# Fitting a nanobody to FliW

The nanobody covers a largely hydrophobic surface of the flagellar assembly factor FliW from Brevibacillus, where a short helix lies beside several strands, bordered by loops with polar and charged residues. All structures and binding outcomes here are computer predictions, not measurements.

Target sequence: MMYQQEKMGKLYIVEGMIGFSNLHEYQLVQENPEMPFLSLQSLEEQGISFWVVDPFLFFKDYEFDLPRSVREALEITEESQVVILSVMTIRGKDQITVNLKSPLVINVENRKATQFILQGDHYNLRQPLLLQKEKPVTK

Starting nanobody: DVQLVESGGGLVQPGGSLRLSCAASESLSRYIPVAWYRQGPGEQRELVAVINFLGLTIYADSVKGRFTISRDNAKNMVYLLMSNLRPEDTAVYYCNRNKGGPWGQGTQVTVSS

This is the structural model for those sequences.
Amino acid sequence: MMYQQEKMGKLYIVEGMIGFSNLHEYQLVQENPEMPFLSLQSLEEQGISFWVVDPFLFFKDYEFDLPRSVREALEITEESQVVILSVMTIRGKDQITVNLKSPLVINVENRKATQFILQGDHYNLRQPLLLQKEKPVTK
Amino acid sequence: DVQLVESGGGLVQPGGSLRLSCAASESLSRYIPVAWYRQGPGEQRELVAVINFLGLTIYADSVKGRFTISRDNAKNMVYLLMSNLRPEDTAVYYCNRNKGGPWGQGTQVTVSS
Repeated sequence: MMYQQEKMGKLYIVEGMIGFSNLHEYQLVQENPEMPFLSLQSLEEQGISFWVVDPFLFFKDYEFDLPRSVREALEITEESQVVILSVMTIRGKDQITVNLKSPLVINVENRKATQFILQGDHYNLRQPLLLQKEKPVTK
Repeated sequence: DVQLVESGGGLVQPGGSLRLSCAASESLSRYIPVAWYRQGPGEQRELVAVINFLGLTIYADSVKGRFTISRDNAKNMVYLLMSNLRPEDTAVYYCNRNKGGPWGQGTQVTVSS
């Protein structure tokens, strides 16, 4: 109940989102409760928002460790409740991509978050996502 | 790490209901979703439903509207409420971190006409 409201709501993004480093205060909003994505909306500048999704819902091989710098910046301990969200871009009907390269990491307890860039070339900035009723048919 | 144990399966008539439980030995992964999968006789294992820590869910089309996945983070439990069961829902059901393995023993659900 109270804990669930803390998972949604306001966030402080320490260094801002990439490309918007001077905007720190955001709010998570679930605009469509039947869809598995959220809107991350700036509280400081009207019209700035991002669609975000939990990448682990869709990409079962997605995996990374939280760097020490991220853990320190967000005060993450072994008891911390952490959520990962990725920016989702909707380019047209049924054309959706997810930024798996730059996850947004959220410490649920203190509401601090940071977006950081994963090292290496393993994950894509524009990973295609299928949200339709069809099961993915993979190679 | 975390071990997940399935329970709650059984024999049920078409149209009936069952609630499956997935118990974790420790706190569930704080950012890895938990999923229910199933494998019917002679079939490949398929995803049934997924839930993350925030309560966001995904359902396979074949179960949407009939099954409900939920979680209780304080108890480290994930549940699958199955309603309006059909013979084609007969399978061994597995709960797992949404990463495809390793698999537990599962819990058998049999819907007999």

Numbering is sequential along each chain and follows no antibody scheme. Each variant is made from, and compared with, the best design so far.

## 1. P33A

What happens when alanine replaces proline in the binder's CDR1? P33A is predicted to be severely damaging. The proline rests against F56 and L57 of the target helix, whereas the alanine variant cannot be placed reliably on FliW. Proline offers a nonpolar ring and restricts the backbone, and either property could matter here.

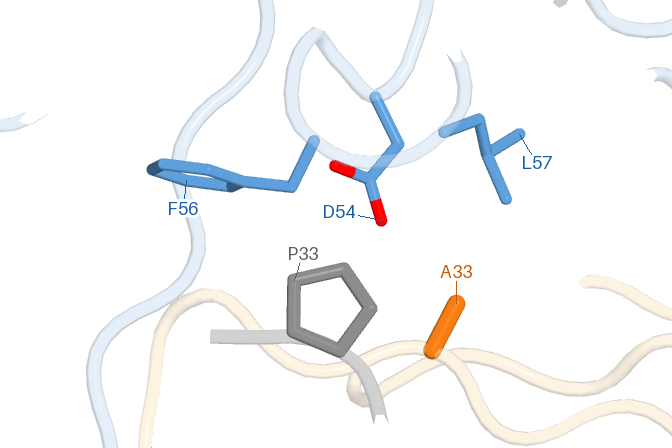
P33A is shown with the old side chain in gray, the new one in orange and target D54, F56 and L57 in blue. Only one of the repeated predictions is pictured each time, with dashes for its possible hydrogen bonds; only those that persist from model to model count as bonds in the text.

## 2. F53Y

How does an added hydroxyl on this CDR2 ring fare? F53Y leaves predicted binding about the same and is not kept. Phenylalanine contacts target K7 and Q81, with a backbone hydrogen bond to K7. Tyrosine retains Q81 but exchanges K7 for V83 and V108, while binder L54 also loses K7. The trade appears to be even.

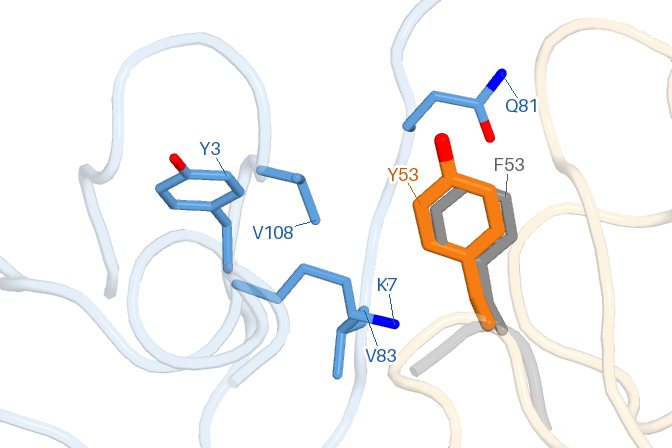
F53Y is shown with target K7, Q81, V83 and V108.

## 3. F53I

What about a branched aliphatic side chain at the same position? F53I comes out ahead in the prediction and is carried forward. Isoleucine lies against target Q81 and V83, and binder R30 gains a hydrogen bond to the backbone of target S80. Binder positions 53 and 54 both give up target K7. The smaller side chain may let the neighboring loops settle more favorably.

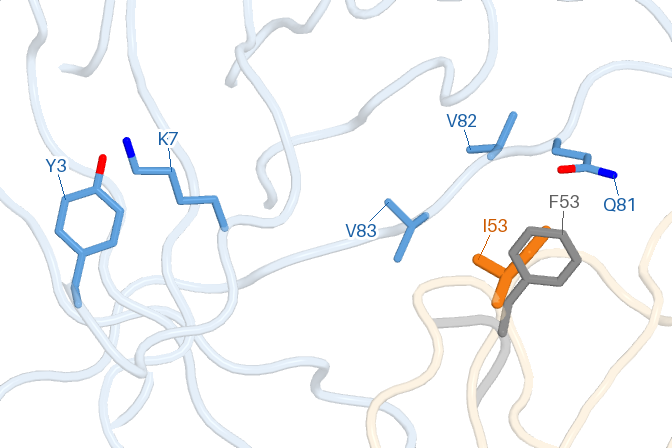
F53I is shown with target K7, Q81, V82 and V83.

## 4. P33T

What does threonine do in place of the CDR1 proline? P33T brings a large predicted loss. Where proline met target F56 and L57, there is now no dependable bound arrangement. Threonine has more bulk than alanine, but it adds polarity and likewise lacks the ring that may shape this loop.

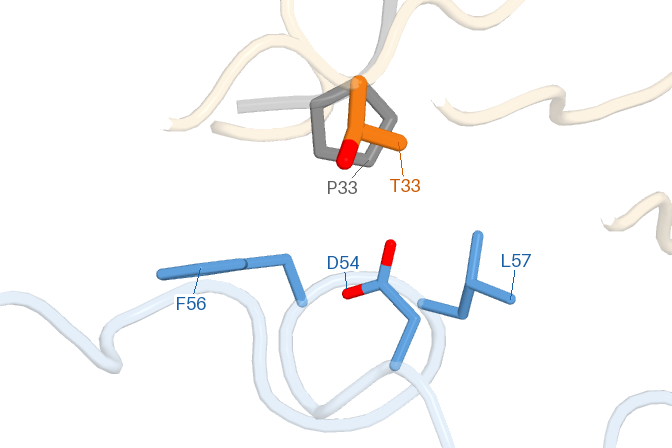
P33T is shown with target D54, F56 and L57.

## 5. L54A

What follows from shortening a CDR2 leucine? L54A is expected to hurt badly. Leucine contacts V83 on a target strand, and with alanine the binder's placement becomes uncertain. A methyl group is probably too short to cover this hydrophobic patch.

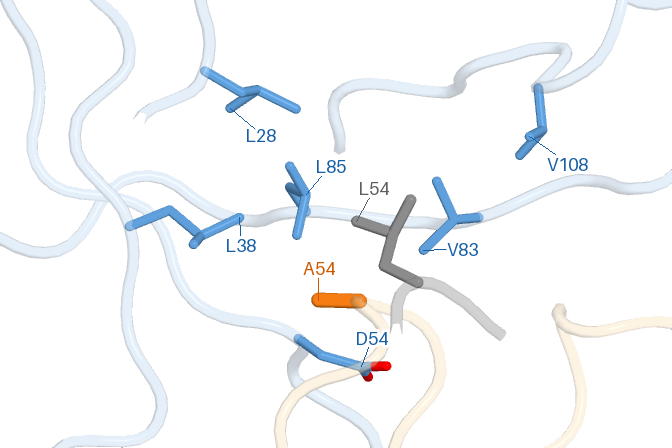
L54A is laid onto the earlier design's pose, with target L38, V83, L85 and V108.

## 6. R30S+L54I+L56M

How does a smaller CDR1 residue combine with two reshaped CDR2 side chains? Predicted binding is stronger with R30S+L54I+L56M, and all three changes are kept.

Arginine hydrogen-bonds to the target backbone at E78 and S80, while serine does so at S80 and V82. Both touch target Q81. Binder I54 retains the leucine's contact with target V83 and adds V108. Binder L56 meets only target L38, whereas the flexible methionine also reaches target V53, D54 and L85. Binder Y31 gains a backbone-to-backbone hydrogen bond with target V82. Fuller coverage of the hydrophobic strands is a plausible reason, though no single change can be credited.

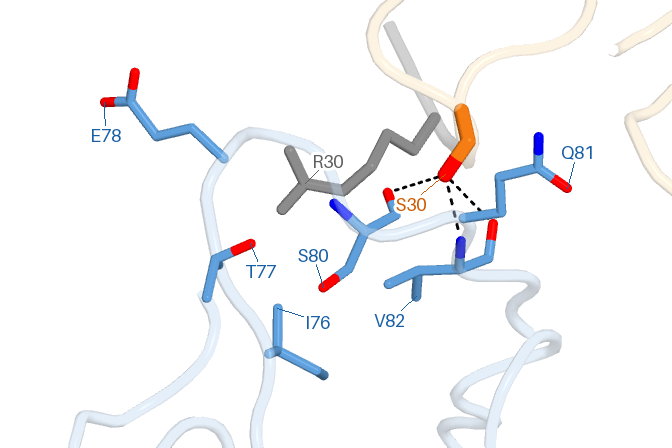
R30S is shown with target E78, S80, Q81 and V82.

## 7. Y31F+I32L+Y59Q

What comes of two conservative CDR1 changes and a glutamine in CDR2? Y31F+I32L+Y59Q is predicted to be tolerated, with no clear gain, and is not kept. Binder F31 preserves the tyrosine's contacts with target F56, V82 and I84 and adds L66, but the backbone hydrogen bond to V82 goes. Binder L32 meets target F56 as isoleucine does. Binder Y59 only grazes target Q132, and glutamine finds no lasting partner. The main nonpolar contacts survive, which may explain the even result.

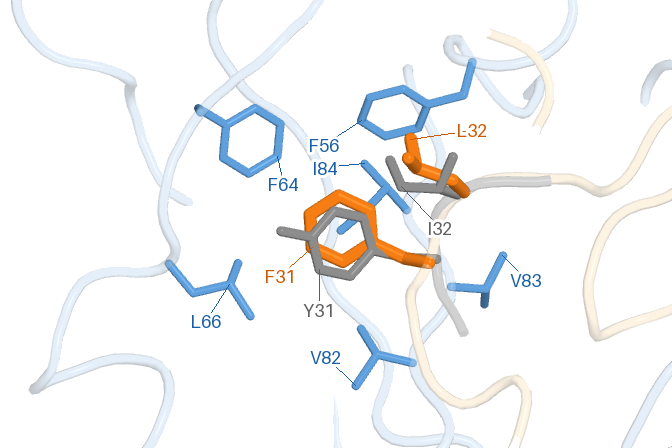
Y31F and I32L are shown with target F56, L66, V82 and I84.

## 8. V50A

What follows from shortening a CDR2 valine? V50A is predicted to be advantageous and joins the best design so far. Valine sits against target L57, while alanine only brushes it, and binder I53 loses its contact with target V83. These reduced contacts do not explain the gain.

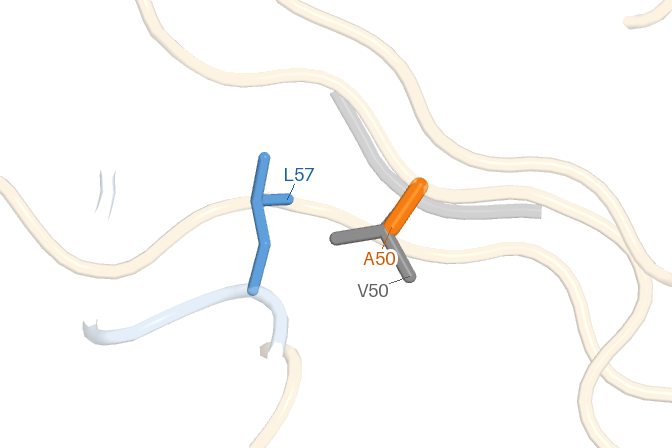
V50A is shown with target L57.

## 9. Y31F+P33I+I53K

How do two nonpolar replacements in CDR1 fare alongside a lysine in CDR2? Y31F+P33I+I53K comes out far behind in the prediction. Beforehand, binder Y31 and P33 cover target F56 and nearby hydrophobic residues, and binder I53 meets target Q81. Afterward, no trustworthy complex emerges. The earlier single changes make proline removal a likely cause, but the other two changes may contribute.

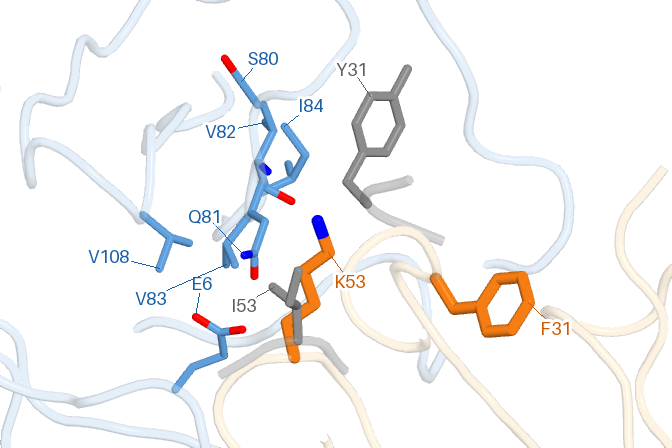
I53K and Y31F are shown with target Q81, V82, V83 and I84.

## 10. P33V

What does valine, nonpolar and close to proline in size, do at position 33? Predicted binding is much weaker with P33V. Valine still touches target F56 and L57, and binder S29 gains target Q81, but binder Y31 loses its packing against target F56, V82 and I84. Together with the alanine and threonine variants, this suggests that proline holds CDR1 in a shape that positions its neighbors.

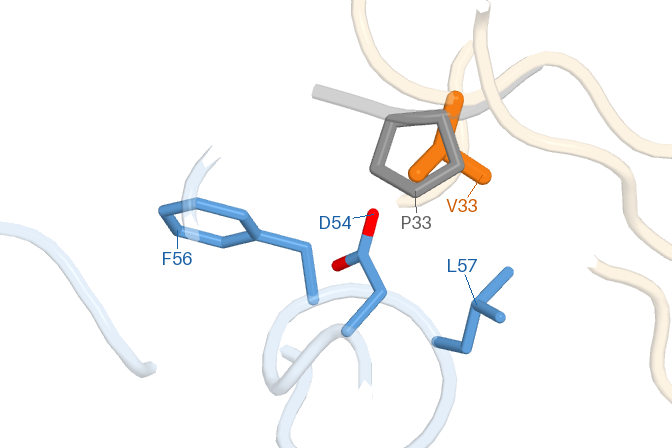
P33V is shown with target D54, F56 and L57.

## 11. S30G

What happens when binder position 30 has no side chain? S30G is neutral in the prediction, so serine stays. In the best design so far, serine now makes only glancing contact with target V82, and glycine does the same. There seems to be little to lose.

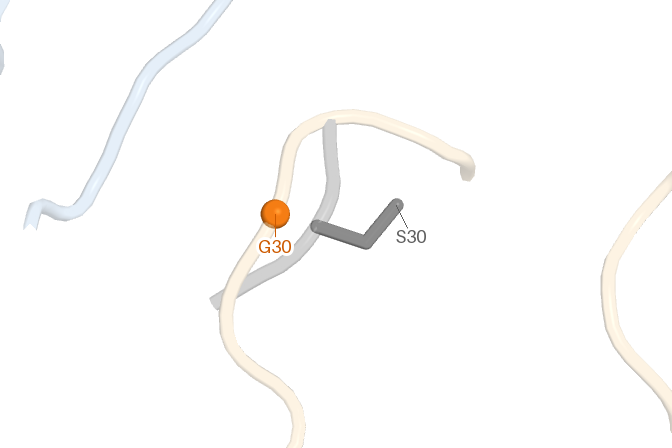
S30G is shown with no target residue close enough to be drawn.

## 12. S29A

How does removing the neighboring serine's hydroxyl fare? S29A comes out about level in the prediction and is not kept. Serine skims the target from E78 to V82, and alanine skims E79 and S80. Neither engages firmly, consistent with a position on the rim of the interface.

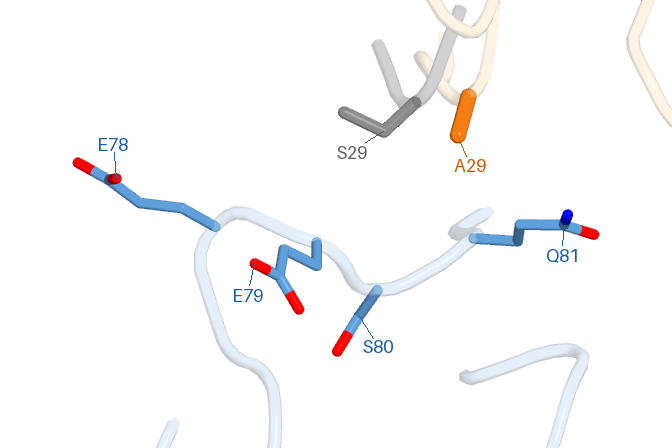
S29A is shown with target E78, E79, S80 and Q81.

## 13. I53T

What if binder position 53 stays branched but becomes polar? I53T is expected to hurt. Threonine keeps the isoleucine's contact with target Q81 and adds a hydrogen bond to the backbone of target V82. That bond may not repay the lost nonpolar surface and the cost of taking a hydroxyl out of water.

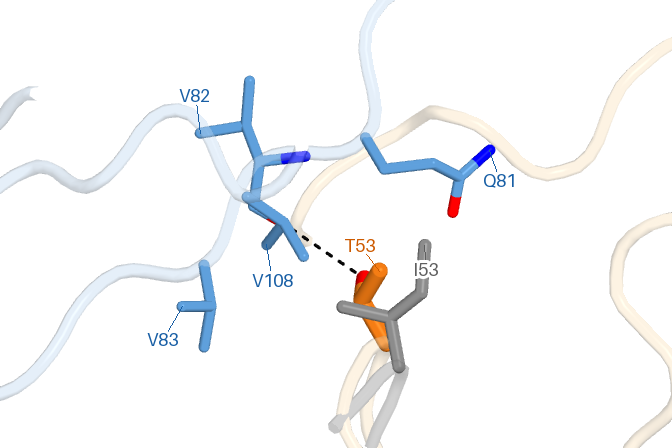
I53T is shown with target Q81, V82, V83 and V108.

## 14. N52Y

What does an aromatic ring do in place of the CDR2 asparagine? A large predicted loss follows from N52Y. Asparagine nestles against target D54 and hydrogen-bonds to it, while the tyrosine variant has no convincing placement. The ring is probably too large for a spot where a compact amide can meet the aspartate.

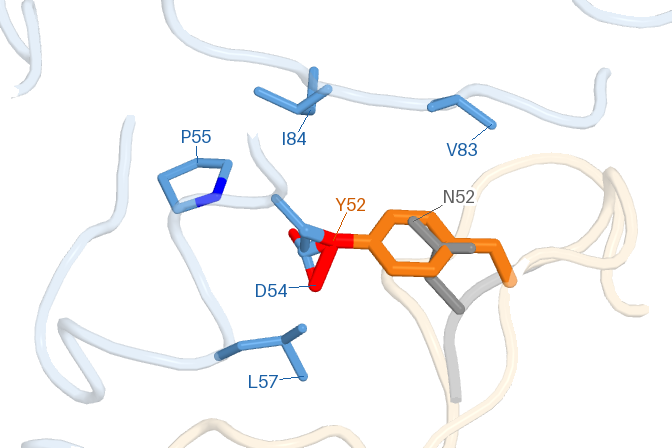
N52Y is shown with target D54, P55 and L57.

## 15. Y31W

How does a larger aromatic side chain fare in CDR1? Y31W makes little difference to predicted binding, and tyrosine stays. Both residues lie against target F56, V82 and I84. Tryptophan adds target L66 but lacks the hydrogen bond that tyrosine now makes to the backbone of target F64. The extra packing may offset the lost bond.

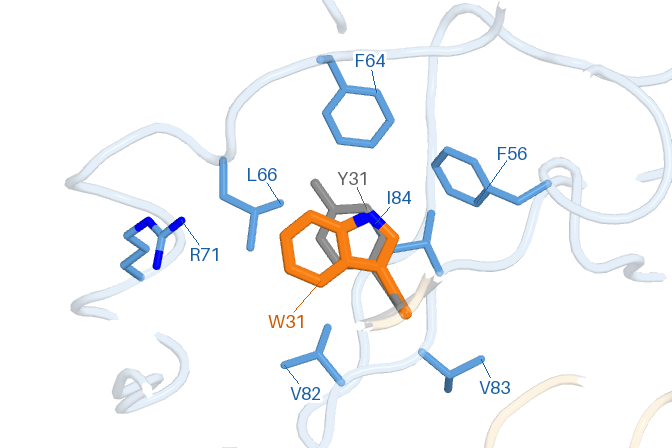
Y31W is shown with target F56, F64, L66, V82 and I84.

## 16. S29G+I32K+I54R

What comes of a glycine and two positive charges in the binding loops? S29G+I32K+I54R is predicted to be highly damaging. Binder S29 is peripheral, but I32 contacts target F56, and binder I54 covers target V83 and V108. The variant cannot be positioned with confidence. Charges facing these nonpolar surfaces are a likely cause, although the changes are not tested separately.

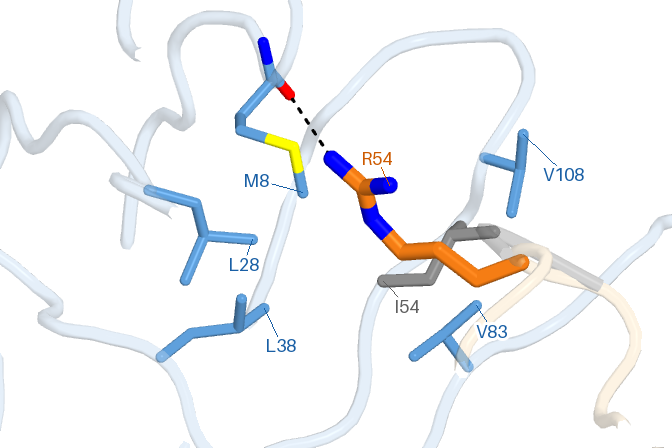
I54R is shown with target L28, L38, V83 and V108.

## The resulting design

The best design overall is variant 8, which carries R30S+V50A+F53I+L54I+L56M. Its predicted binding is far stronger than that of the starting nanobody, and its interface is modelled with confidence.

Final sequence: DVQLVESGGGLVQPGGSLRLSCAASESLSSYIPVAWYRQGPGEQRELVAAINIIGMTIYADSVKGRFTISRDNAKNMVYLLMSNLRPEDTAVYYCNRNKGGPWGQGTQVTVSS

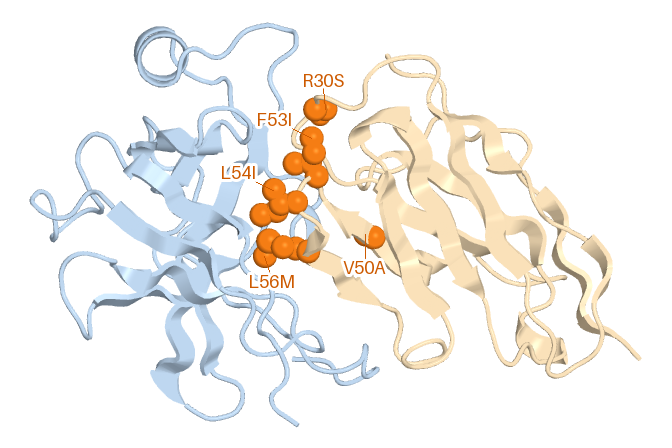
The final complex is shown with the target in pale blue, the binder in pale orange and the side chains that differ from the start as orange spheres.

## What FliW wants from a binder

In CDR1, the predictions favor proline at 33 against target F56 and L57, an aromatic residue at 31 against target F56, V82 and I84, and an aliphatic residue at 32. Binder positions 29 and 30 accept the small residues tried singly.

In CDR2, they favor alanine over valine at 50, a compact asparagine at 52 to bond with target D54, and isoleucine over an aromatic residue or threonine at 53. Hydrophobic side chains at binder positions 54 and 56 cover the target strands, with isoleucine and methionine favored as a set with binder S30.

The modelled interface also includes binder I58 against the target helix, binder N98 bonded to that helix's backbone, binder D61 beside target K133, and a salt bridge from binder K99 to target E63. No variant tests these.

The predictions argue against replacing binder P33, trimming position 54 to alanine or putting a bulky ring at 52. Less certainly, because the changes come in combination, they also disfavor positive charges at binder positions 32, 53 and 54.